# Predicted effects of successive replacements in a nanobody against an Alba-like protein

The target was the DNA/RNA-binding protein Alba-like from Aphidomorpha, of which the sequence shown may be a single domain.

Target sequence: MSSLAASSETALVKEVFVSLKTPLKCHISRAVKHLELDNSILILNGLGKAIKNTIEIALQLQEKFQDTIIFDIQTSTAEIKDILEPLNEDDDYEGRTRSLSSIHIKISK

Starting nanobody, numbered sequentially along the chain: DVQLQASGGGSVQAGGSLRLSCVASQNISTNSFMGWYRQVPGSQRERVALILAGVALYAGSVEGRFTISRDNAKNSIYLQMNNLKPEDSAVYYCRAGGRRNYWGQGTQVTVSS

Here is the predicted structure of the unmutated complex.
Amino acid sequence: MSSLAASSETALVKEVFVSLKTPLKCHISRAVKHLELDNSILILNGLGKAIKNTIEIALQLQEKFQDTIIFDIQTSTAEIKDILEPLNEDDDYEGRTRSLSSIHIKISK
Amino acid sequence: DVQLQASGGGSVQAGGSLRLSCVASQNISTNSFMGWYRQVPGSQRERVALILAGVALYAGSVEGRFTISRDNAKNSIYLQMNNLKPEDSAVYYCRAGGRRNYWGQGTQVTVSS
Repeated sequence: MSSLAASSETALVKEVFVSLKTPLKCHISRAVKHLELDNSILILNGLGKAIKNTIEIALQLQEKFQDTIIFDIQTSTAEIKDILEPLNEDDDYEGRTRSLSSIHIKISK
Repeated sequence: DVQLQASGGGSVQAGGSLRLSCVASQNISTNSFMGWYRQVPGSQRERVALILAGVALYAGSVEGRFTISRDNAKNSIYLQMNNLKPEDSAVYYCRAGGRRNYWGQGTQVTVSS
């Protein structure tokens, strides 16, 4: 028991940046394997279009692990104002606004 | 201690529409998700729609027909259900969650042929 107590103070942290190129099932399978380890922490990051898949991964993990895992969710949205330089110097510049969102889901036991 | 109150269920003919509402008794953080689940007796509760930070997710069976929305000023979410089918008949539960999970008591939706 003493060796387990000593190792329990060192969390096994895995940080994942969710990719649209990686099948959802692959993200979930890797996440399940990590969360089956004792004293494990999983951090899922989703940017822009990947946010939906990031949320879906977390929800499927919650369905599998139920109340043995806890979510700590942080979101941010940055507004990016793009200034389009005119092709001719005597034209006015054009401003465009777009949003860039991110999600950060910390999953712990 | 958060309580969720779901309403707006009822009976409708196939092809009809209903709008469900869910009001939270306290302010729910925008970093918490809210959503709708449904359950038919003898089956497990299934996720229908969920919203977090303006991002909506839908079950494939309802995508294009249902729309979830959230009004933070009213501590409320809504589910607009269009083109209802008999297989949409269920008790609909609202959920708010993240660190803690809160469930409403449910509202019955019955869609007849």

All structures and binding outcomes described here were computed; none was measured in the laboratory.

## 1. Valine 55 to proline

The first design carried the replacement valine 55 to proline, in CDR2 of the nanobody. It was predicted to destabilize the complex strongly, and the parent sequence stayed as it was. In the parent, Val55 packed against Ile51, Lys52 and Ile55 of the target, a largely greasy stretch of helix. The model gave no reliable placement for Pro55, so its new contacts cannot be read. Proline stiffens the backbone, which may have disturbed the loop; the result therefore says little about other hydrophobic side chains here.

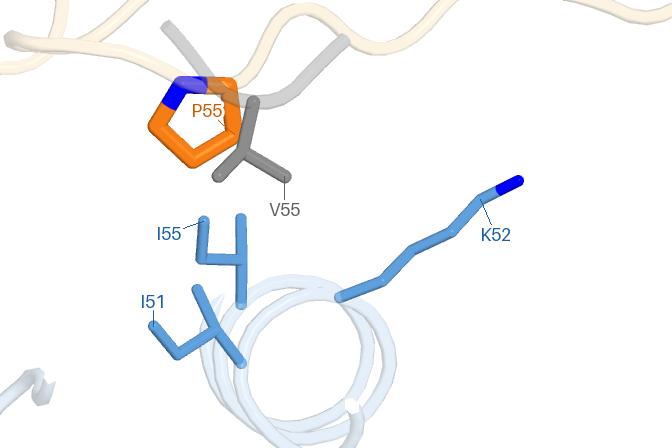
Valine 55 to proline, with the old side chain in gray, the new one in orange and target residues Ile51, Lys52 and Ile55 in blue. Dashes in these pictures mark polar contacts in a single prediction; the text goes by what most predictions agree on, which may be fewer bonds.

## 2. Phenylalanine 33 to leucine

In CDR1, phenylalanine 33 to leucine was tried. Computed binding went down, and the replacement was not kept. Phe33 of the nanobody had packed on target Leu59, and Leu33 still did. The partner was unchanged, then, but the aromatic ring was gone. A likely reason for the loss is that leucine offers a smaller surface to Leu59 than phenylalanine does.

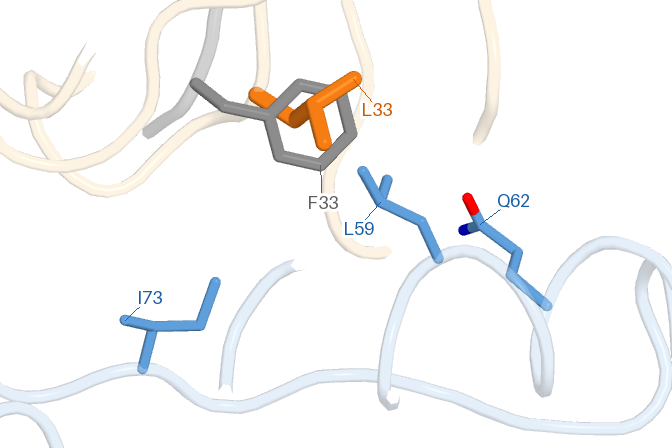
Phenylalanine 33 to leucine, shown with target residues Leu59, Gln62 and Ile73.

## 3. Leucine 57 to arginine

This design replaced leucine 57 with arginine, at a CDR2 position facing the target helix. The change was predicted to destabilize the complex, so Leu57 was retained. Leu57 had packed on target Ile55 and Glu56. Arg57 instead formed salt bridges with Glu56 and Glu63 and packed on Leu59 and Gln60. Elsewhere in the nanobody, Arg95 gained a salt bridge with target Asp67 and Arg99 packed on Asp72, while Arg47 lost its salt bridge with Glu56.

On a count of charged pairs alone, this might have looked like an improvement. One possible reason that it was not is that the new arginine took over an acidic partner already served by Arg47, while the hydrophobic contact with Ile55 was given up.

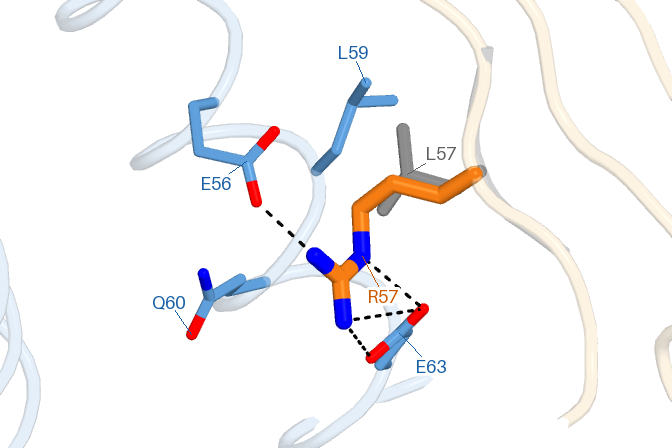
Leucine 57 to arginine, with the old binder laid onto the new pose and target residues Glu56, Leu59, Gln60 and Glu63 drawn.

## 4. Leucine 52 to serine

Leucine 52 to serine altered another CDR2 residue. Computed binding fell sharply, and the parent sequence was left unchanged. Leu52 of the nanobody had packed on three target isoleucines, Ile55, Ile73 and Ile103. Ser52 could not be placed with confidence, so no new contacts can be described. Serine is small and polar, and it probably could not replace the hydrophobic surface that leucine had offered to this greasy patch.

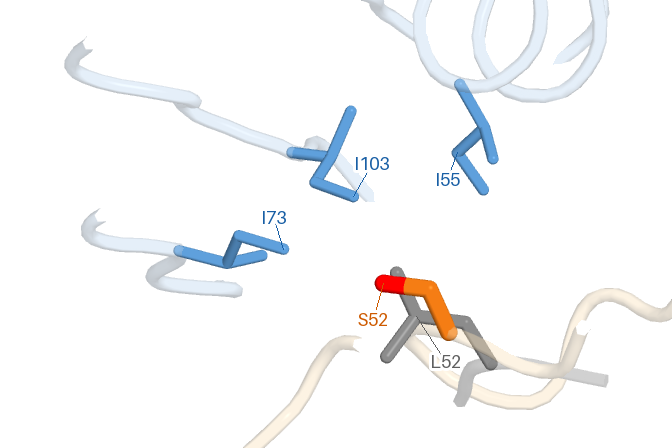
Leucine 52 to serine, shown with target residues Ile55, Ile73 and Ile103.

## 5. Serine 32 to tyrosine

Here serine 32 in CDR1 was changed to tyrosine. The replacement was predicted to stabilize the complex, and it was carried forward, so that Tyr32 became part of the parent sequence. Neither Ser32 nor Tyr32 held a lasting contact with the target. The contacts therefore do not explain the gain, and an indirect effect within the nanobody can be neither shown nor excluded.

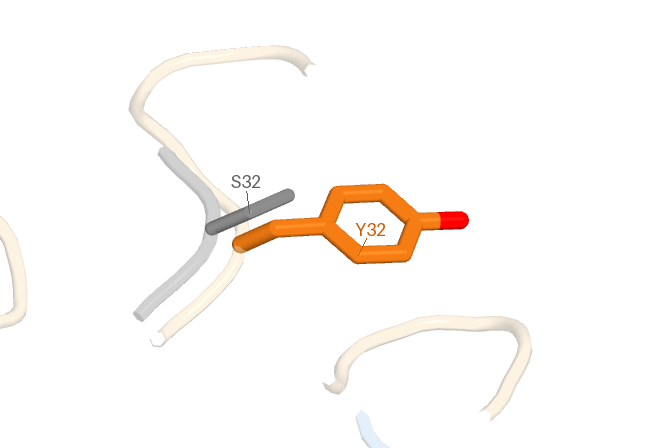
Serine 32 to tyrosine, a position with no target residue close enough to be drawn.

## 6. Leucine 52 to phenylalanine

At position 52 in CDR2, leucine was replaced by phenylalanine. Computed binding went down, and Leu52 remained in the parent sequence. Phe52 kept the packing on target Ile55, Ile73 and Ile103 and added Thr75. The only listed loss was elsewhere, where Leu57 of the nanobody no longer packed on target Glu56. The larger ring thus found more partners without a predicted benefit, and these contacts do not clearly explain why.

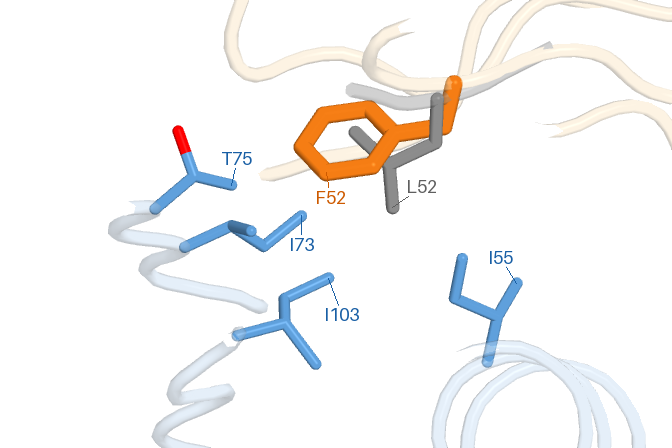
Leucine 52 to phenylalanine, shown with target residues Ile55, Ile73, Thr75 and Ile103.

## 7. Arginine 99 to tryptophan

Arginine 99 to tryptophan changed a CDR3 residue. The design was predicted to destabilize the complex and was set aside. In the parent, Arg99 made a backbone-to-backbone hydrogen bond with target Phe71, and it both packed on and formed a salt bridge with Asp72. Trp99 packed on Ile70 instead, and the nanobody's Leu57 lost its contact with Glu56. Tryptophan carries no charge to pair with Asp72, which may be part of the cost.

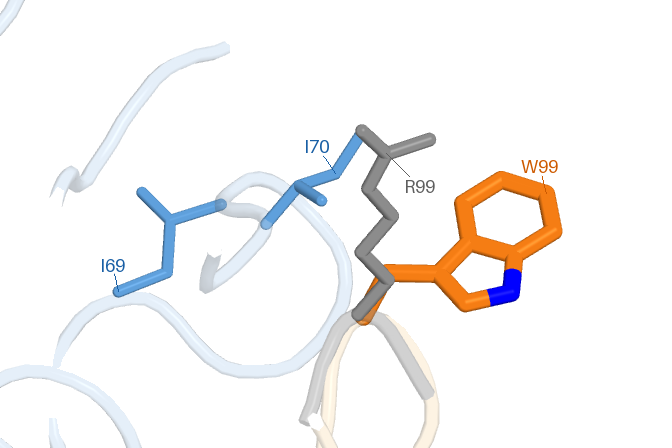
Arginine 99 to tryptophan, with the old binder laid onto the new pose and target residues Ile69 and Ile70 drawn.

## 8. Leucine 57 to glycine

Position 57 in CDR2 was revisited with leucine to glycine. This replacement was predicted to weaken the complex by a large margin, and Leu57 stayed in place. Leu57 had packed on Lys52, Ile55 and Glu56 of the target. No dependable position was obtained for Gly57. Because glycine has no side chain beyond a hydrogen atom, it had nothing with which to restore that packing, a probable reason for the drop.

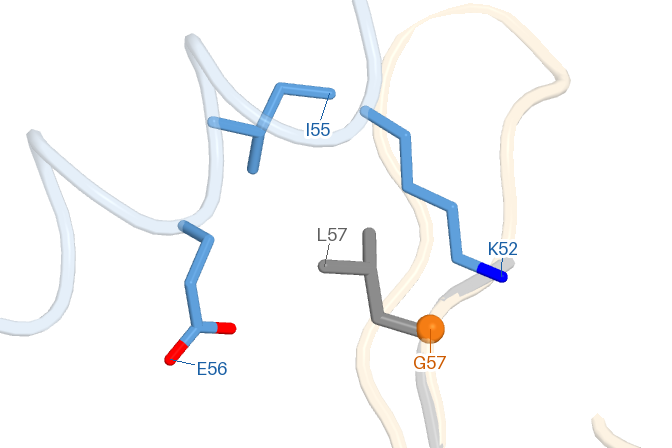
Leucine 57 to glycine, with the variant laid onto the earlier design's pose and target residues Lys52, Ile55 and Glu56 drawn.

## 9. Leucine 52 to isoleucine

Leucine 52 to isoleucine was a conservative change, between two hydrophobic side chains of the same size. Even so, computed binding went down and the parent sequence was not altered. Leu52 had packed on target Ile55, Ile73 and Ile103; Ile52 kept the first two and lost Ile103. Leu57 of the nanobody also lost Glu56. The different shape of isoleucine may have suited the patch less well, although both changes in contact were modest.

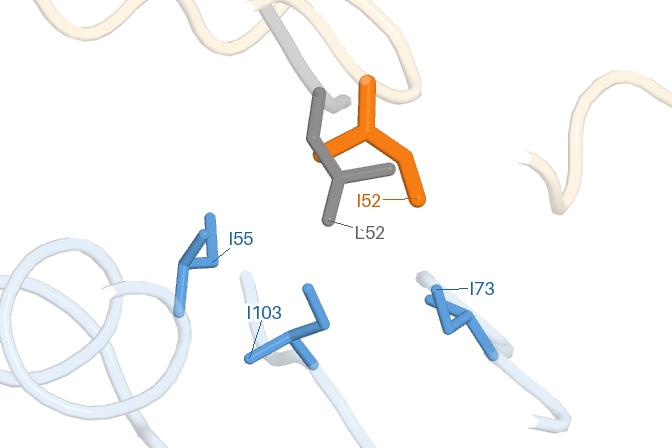
Leucine 52 to isoleucine, shown with target residues Ile55, Ile73 and Ile103.

## 10. Arginine 95 to serine

In CDR3, arginine 95 was replaced by serine. The complex was predicted to be destabilized strongly, and Arg95 was kept. Arg95 had formed a hydrogen bond to Gln62 on the target helix. The placement of Ser95 was too uncertain to show what, if anything, took over. Serine is much shorter and uncharged, so it may simply have failed to reach Gln62.

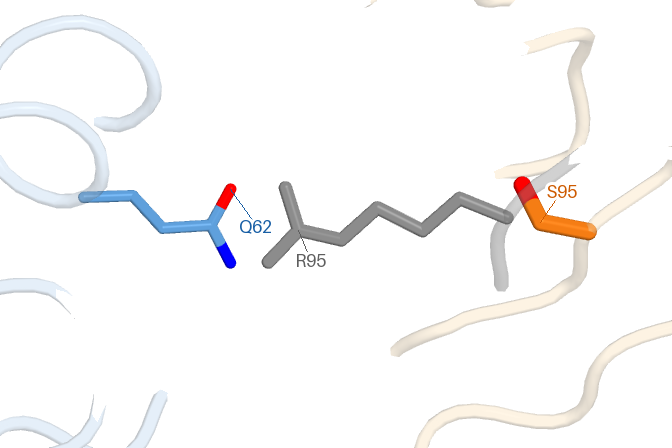
Arginine 95 to serine, shown with target residue Gln62.

## 11. Asparagine 31 to tyrosine

Asparagine 31 to tyrosine introduced an aromatic residue into CDR1. Computed binding went down, and the replacement was not carried forward. The side chain of Asn31 had formed a hydrogen bond to the backbone of target Ile73 and had packed on the same residue. Tyr31 settled into no lasting contact with the target. Loss of the small polar side chain and its hydrogen bond may have contributed to the decline.

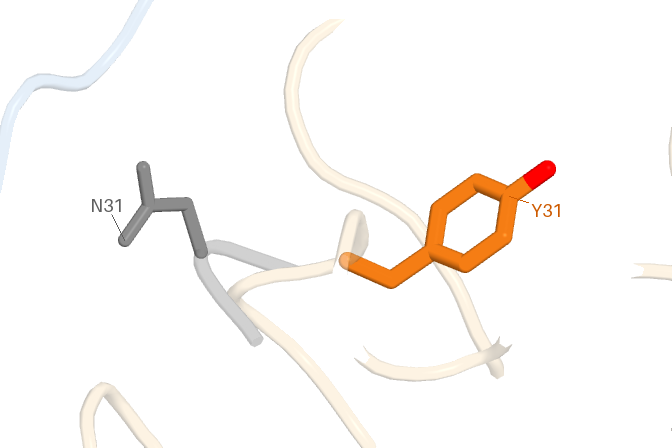
Asparagine 31 to tyrosine, with the old binder laid onto the new pose and no target residue close enough to be drawn.

## 12. Phenylalanine 33 to tyrosine

Phenylalanine 33 to tyrosine kept the aromatic ring in CDR1 and added a hydroxyl group. It was predicted to stabilize the complex by a large margin, and Tyr33 entered the parent sequence. Phe33 had packed on target Leu59 and Phe71. Tyr33 retained both, packed on Gln62 and formed a hydrogen bond to it.

Other parts of the nanobody also gained: Tyr37 and Arg47 packed on Glu63, and Arg95 formed a salt bridge with Asp67. Leu57 lost its contact with Glu56. The most direct inference is that the added hydroxyl supplied polarity beside Gln62 while the ring went on serving the hydrophobic neighbours.

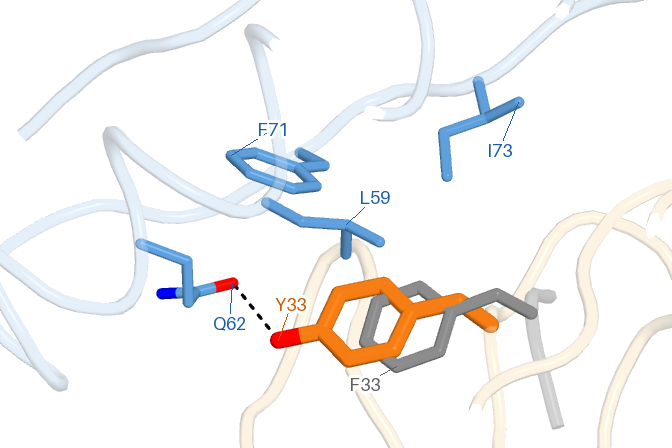
Phenylalanine 33 to tyrosine, shown with target residues Leu59, Gln62, Phe71 and Ile73.

## 13. Leucine 52 to phenylalanine

Leucine 52 to phenylalanine was tested again, now in a parent sequence containing Tyr33. This time computed binding went up, and Phe52 was carried forward. Leu52 had packed on Ile55, Ile73 and Ile103 of the target; Phe52 kept these and added Leu59, Phe71 and Ile105. In the nanobody's CDR3, Arg95 and Asn101 each gained a hydrogen bond to Gln62. Asn31 lost its hydrogen bond and packing at Ile73, and Tyr33 no longer packed on Gln62.

The two parents used for this replacement differed only at position 33. The benefit of Phe52 therefore appears to depend on Tyr33, perhaps because the larger aromatic side chain reached a wider hydrophobic surface in this setting.

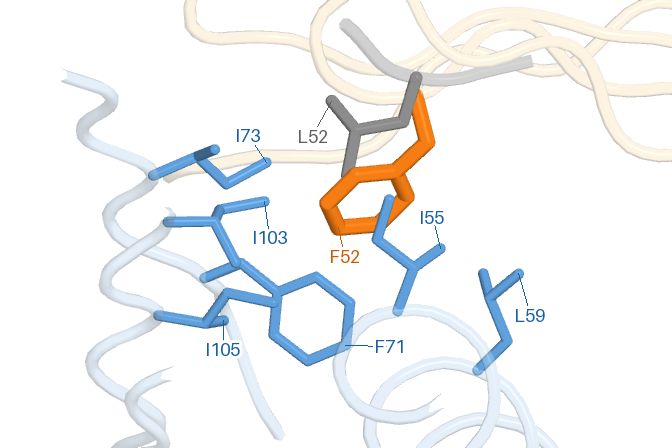
Leucine 52 to phenylalanine, shown with target residues Ile55, Leu59, Phe71, Ile73, Ile103 and Ile105.

## 14. Asparagine 101 to serine

This design changed asparagine 101 to serine, near the end of CDR3. It was predicted to destabilize the complex strongly, and Asn101 was retained. Asn101 had formed hydrogen bonds to target Gln62 and, through its side chain, to the backbone of Ile69, and had packed on Asp67. Ser101 kept only a slight contact with Gln62. The nanobody's Arg95 also lost its salt bridge with Asp67, and Gly98 and Arg99 lost their backbone hydrogen bonds with Phe71. The shorter serine probably could not span the same partners.

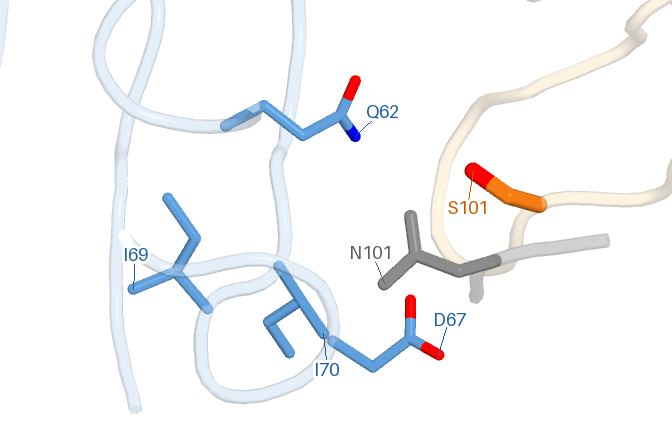
Asparagine 101 to serine, shown with target residues Gln62, Asp67, Ile69 and Ile70.

## 15. Glycine 98 to asparagine

Glycine 98 to asparagine placed a side chain where CDR3 had none. Computed binding went down by a large amount, and the parent sequence kept Gly98. Gly98 had shared a backbone-to-backbone hydrogen bond with target Phe71. In Asn98, the backbone bonded to Gln62, while the side chain bonded to the backbone of Phe71 and packed on that residue.

Asn31 regained a hydrogen bond to the backbone of Ile73, and Arg99 gained packing on Asp67 and a hydrogen bond to its backbone. Against this, Arg47 lost its salt bridge with Glu63, and Arg95 lost both its hydrogen bond to Gln62 and its salt bridge with Asp67. The added bulk may have forced this costly exchange.

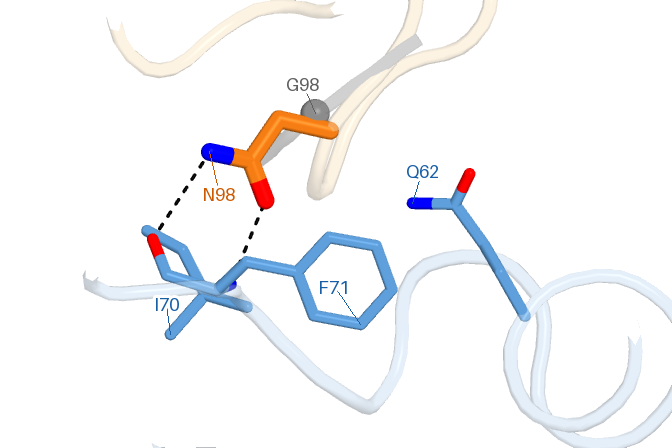
Glycine 98 to asparagine, with the old binder laid onto the new pose and target residues Gln62, Ile70 and Phe71 drawn.

## 16. Arginine 99 to lysine

Arginine 99 to lysine preserved the positive charge in CDR3. Computed binding was essentially unchanged, and the parent sequence retained Arg99. Arg99 had shared a backbone-to-backbone hydrogen bond with target Phe71 and packed on Asp72. Lys99 did the same and added a salt bridge with Asp72. That either residue was tolerated is consistent with a preference for positive charge beside this aspartate.

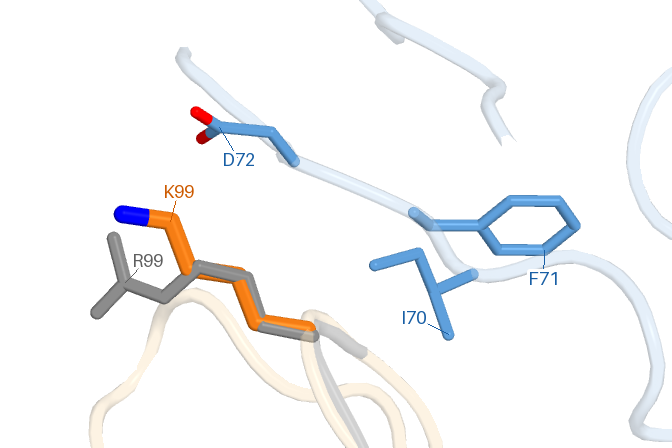
Arginine 99 to lysine, shown with target residues Ile70, Phe71 and Asp72.

## 17. Leucine 50 to phenylalanine

In CDR2, leucine 50 was replaced by phenylalanine. The design was predicted to destabilize the complex strongly and was not adopted. Leu50 had packed on target Leu59; Phe50 did so too and added Ile55. Tyr33 also gained packing on Ile73, and Arg95 on Gln62. Phe52 of the nanobody, however, lost Ile55, Leu59 and Phe71. The larger residue at position 50 may have crowded out its more valuable neighbour.

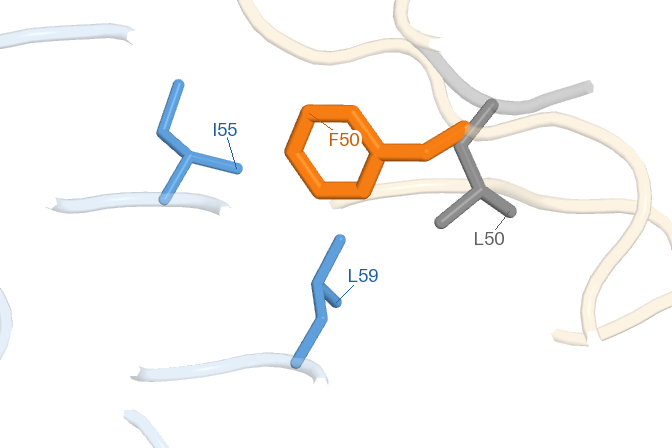
Leucine 50 to phenylalanine, shown with target residues Ile55 and Leu59.

## 18. Tyrosine 33 to arginine

Tyrosine 33 to arginine exchanged an aromatic CDR1 residue for a charged one. Computed binding dropped by a large amount, and Tyr33 was kept. Tyr33 had packed on target Leu59 and Phe71 and formed a hydrogen bond to Gln62. Arg33 preserved the hydrogen bond and the contact with Leu59 but not that with Phe71. The modelled pose also shifted: Arg47 lost its packing on Leu59 and its salt bridge with Glu63, and Arg95 lost its hydrogen bond to Gln62. Loss of the aromatic ring is a plausible contributor.

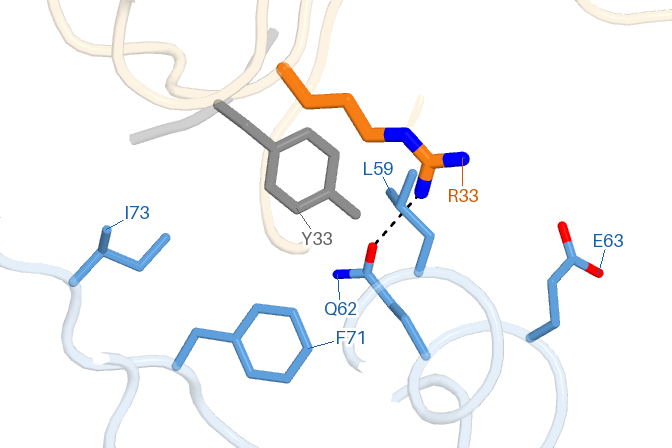
Tyrosine 33 to arginine, shown with target residues Leu59, Gln62, Glu63, Phe71 and Ile73.

## The best design and what the target favors

The best design combined serine 32 to tyrosine, phenylalanine 33 to tyrosine and leucine 52 to phenylalanine. Its computed binding was far stronger than that of the starting nanobody.

Best nanobody sequence: DVQLQASGGGSVQAGGSLRLSCVASQNISTNYYMGWYRQVPGSQRERVALIFAGVALYAGSVEGRFTISRDNAKNSIYLQMNNLKPEDSAVYYCRAGGRRNYWGQGTQVTVSS

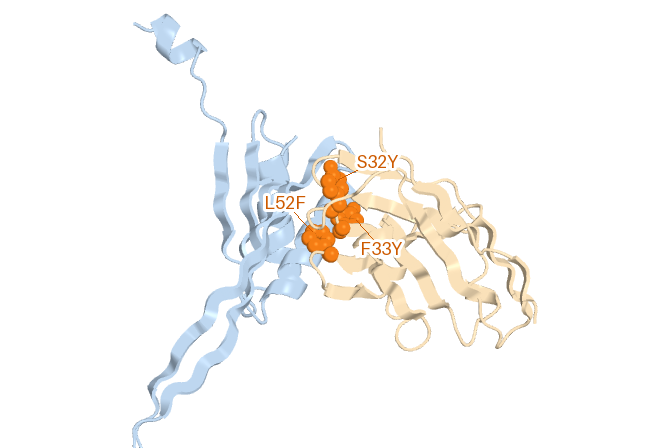
The whole final complex, with the target in pale blue, the binder in pale orange and the side chains that differ from the start as orange spheres.

The predictions favored a hydrophobic centre bordered by polar and charged contacts. At position 33, an aromatic residue with a hydroxyl group did best: tyrosine packed on target Leu59 and Phe71 and bonded to Gln62, whereas leucine and arginine both lowered computed binding. Position 52 called for a sizeable hydrophobic side chain facing Ile55, Ile73 and Ile103. Phenylalanine was favored there only once Tyr33 was present; isoleucine was worse than leucine, and serine much worse.

Leucine was preferred at positions 50 and 57 over the few alternatives tried, so extra bulk at the former and charge or a missing side chain at the latter are best avoided. At position 55, only proline was tested, and it is the one residue the predictions advise against.

In CDR3, Arg95 and Asn101 served Gln62 and Asp67, and shortening either to serine was costly. Gly98 was best left without a side chain. Position 99 accepted arginine or lysine near Asp72 but not tryptophan. Arg47, which paired with Glu56 and Glu63, was never replaced, so its importance is inferred from contacts alone.

Two CDR1 positions remain less certain. Tyr32 helped without touching the target. Asn31 was preferred to tyrosine, yet its contacts with Ile73 disappeared when Phe52 improved the prediction. More broadly, added contacts did not guarantee stronger computed binding: a new side chain was favored when it also left its neighbours' contacts largely in place.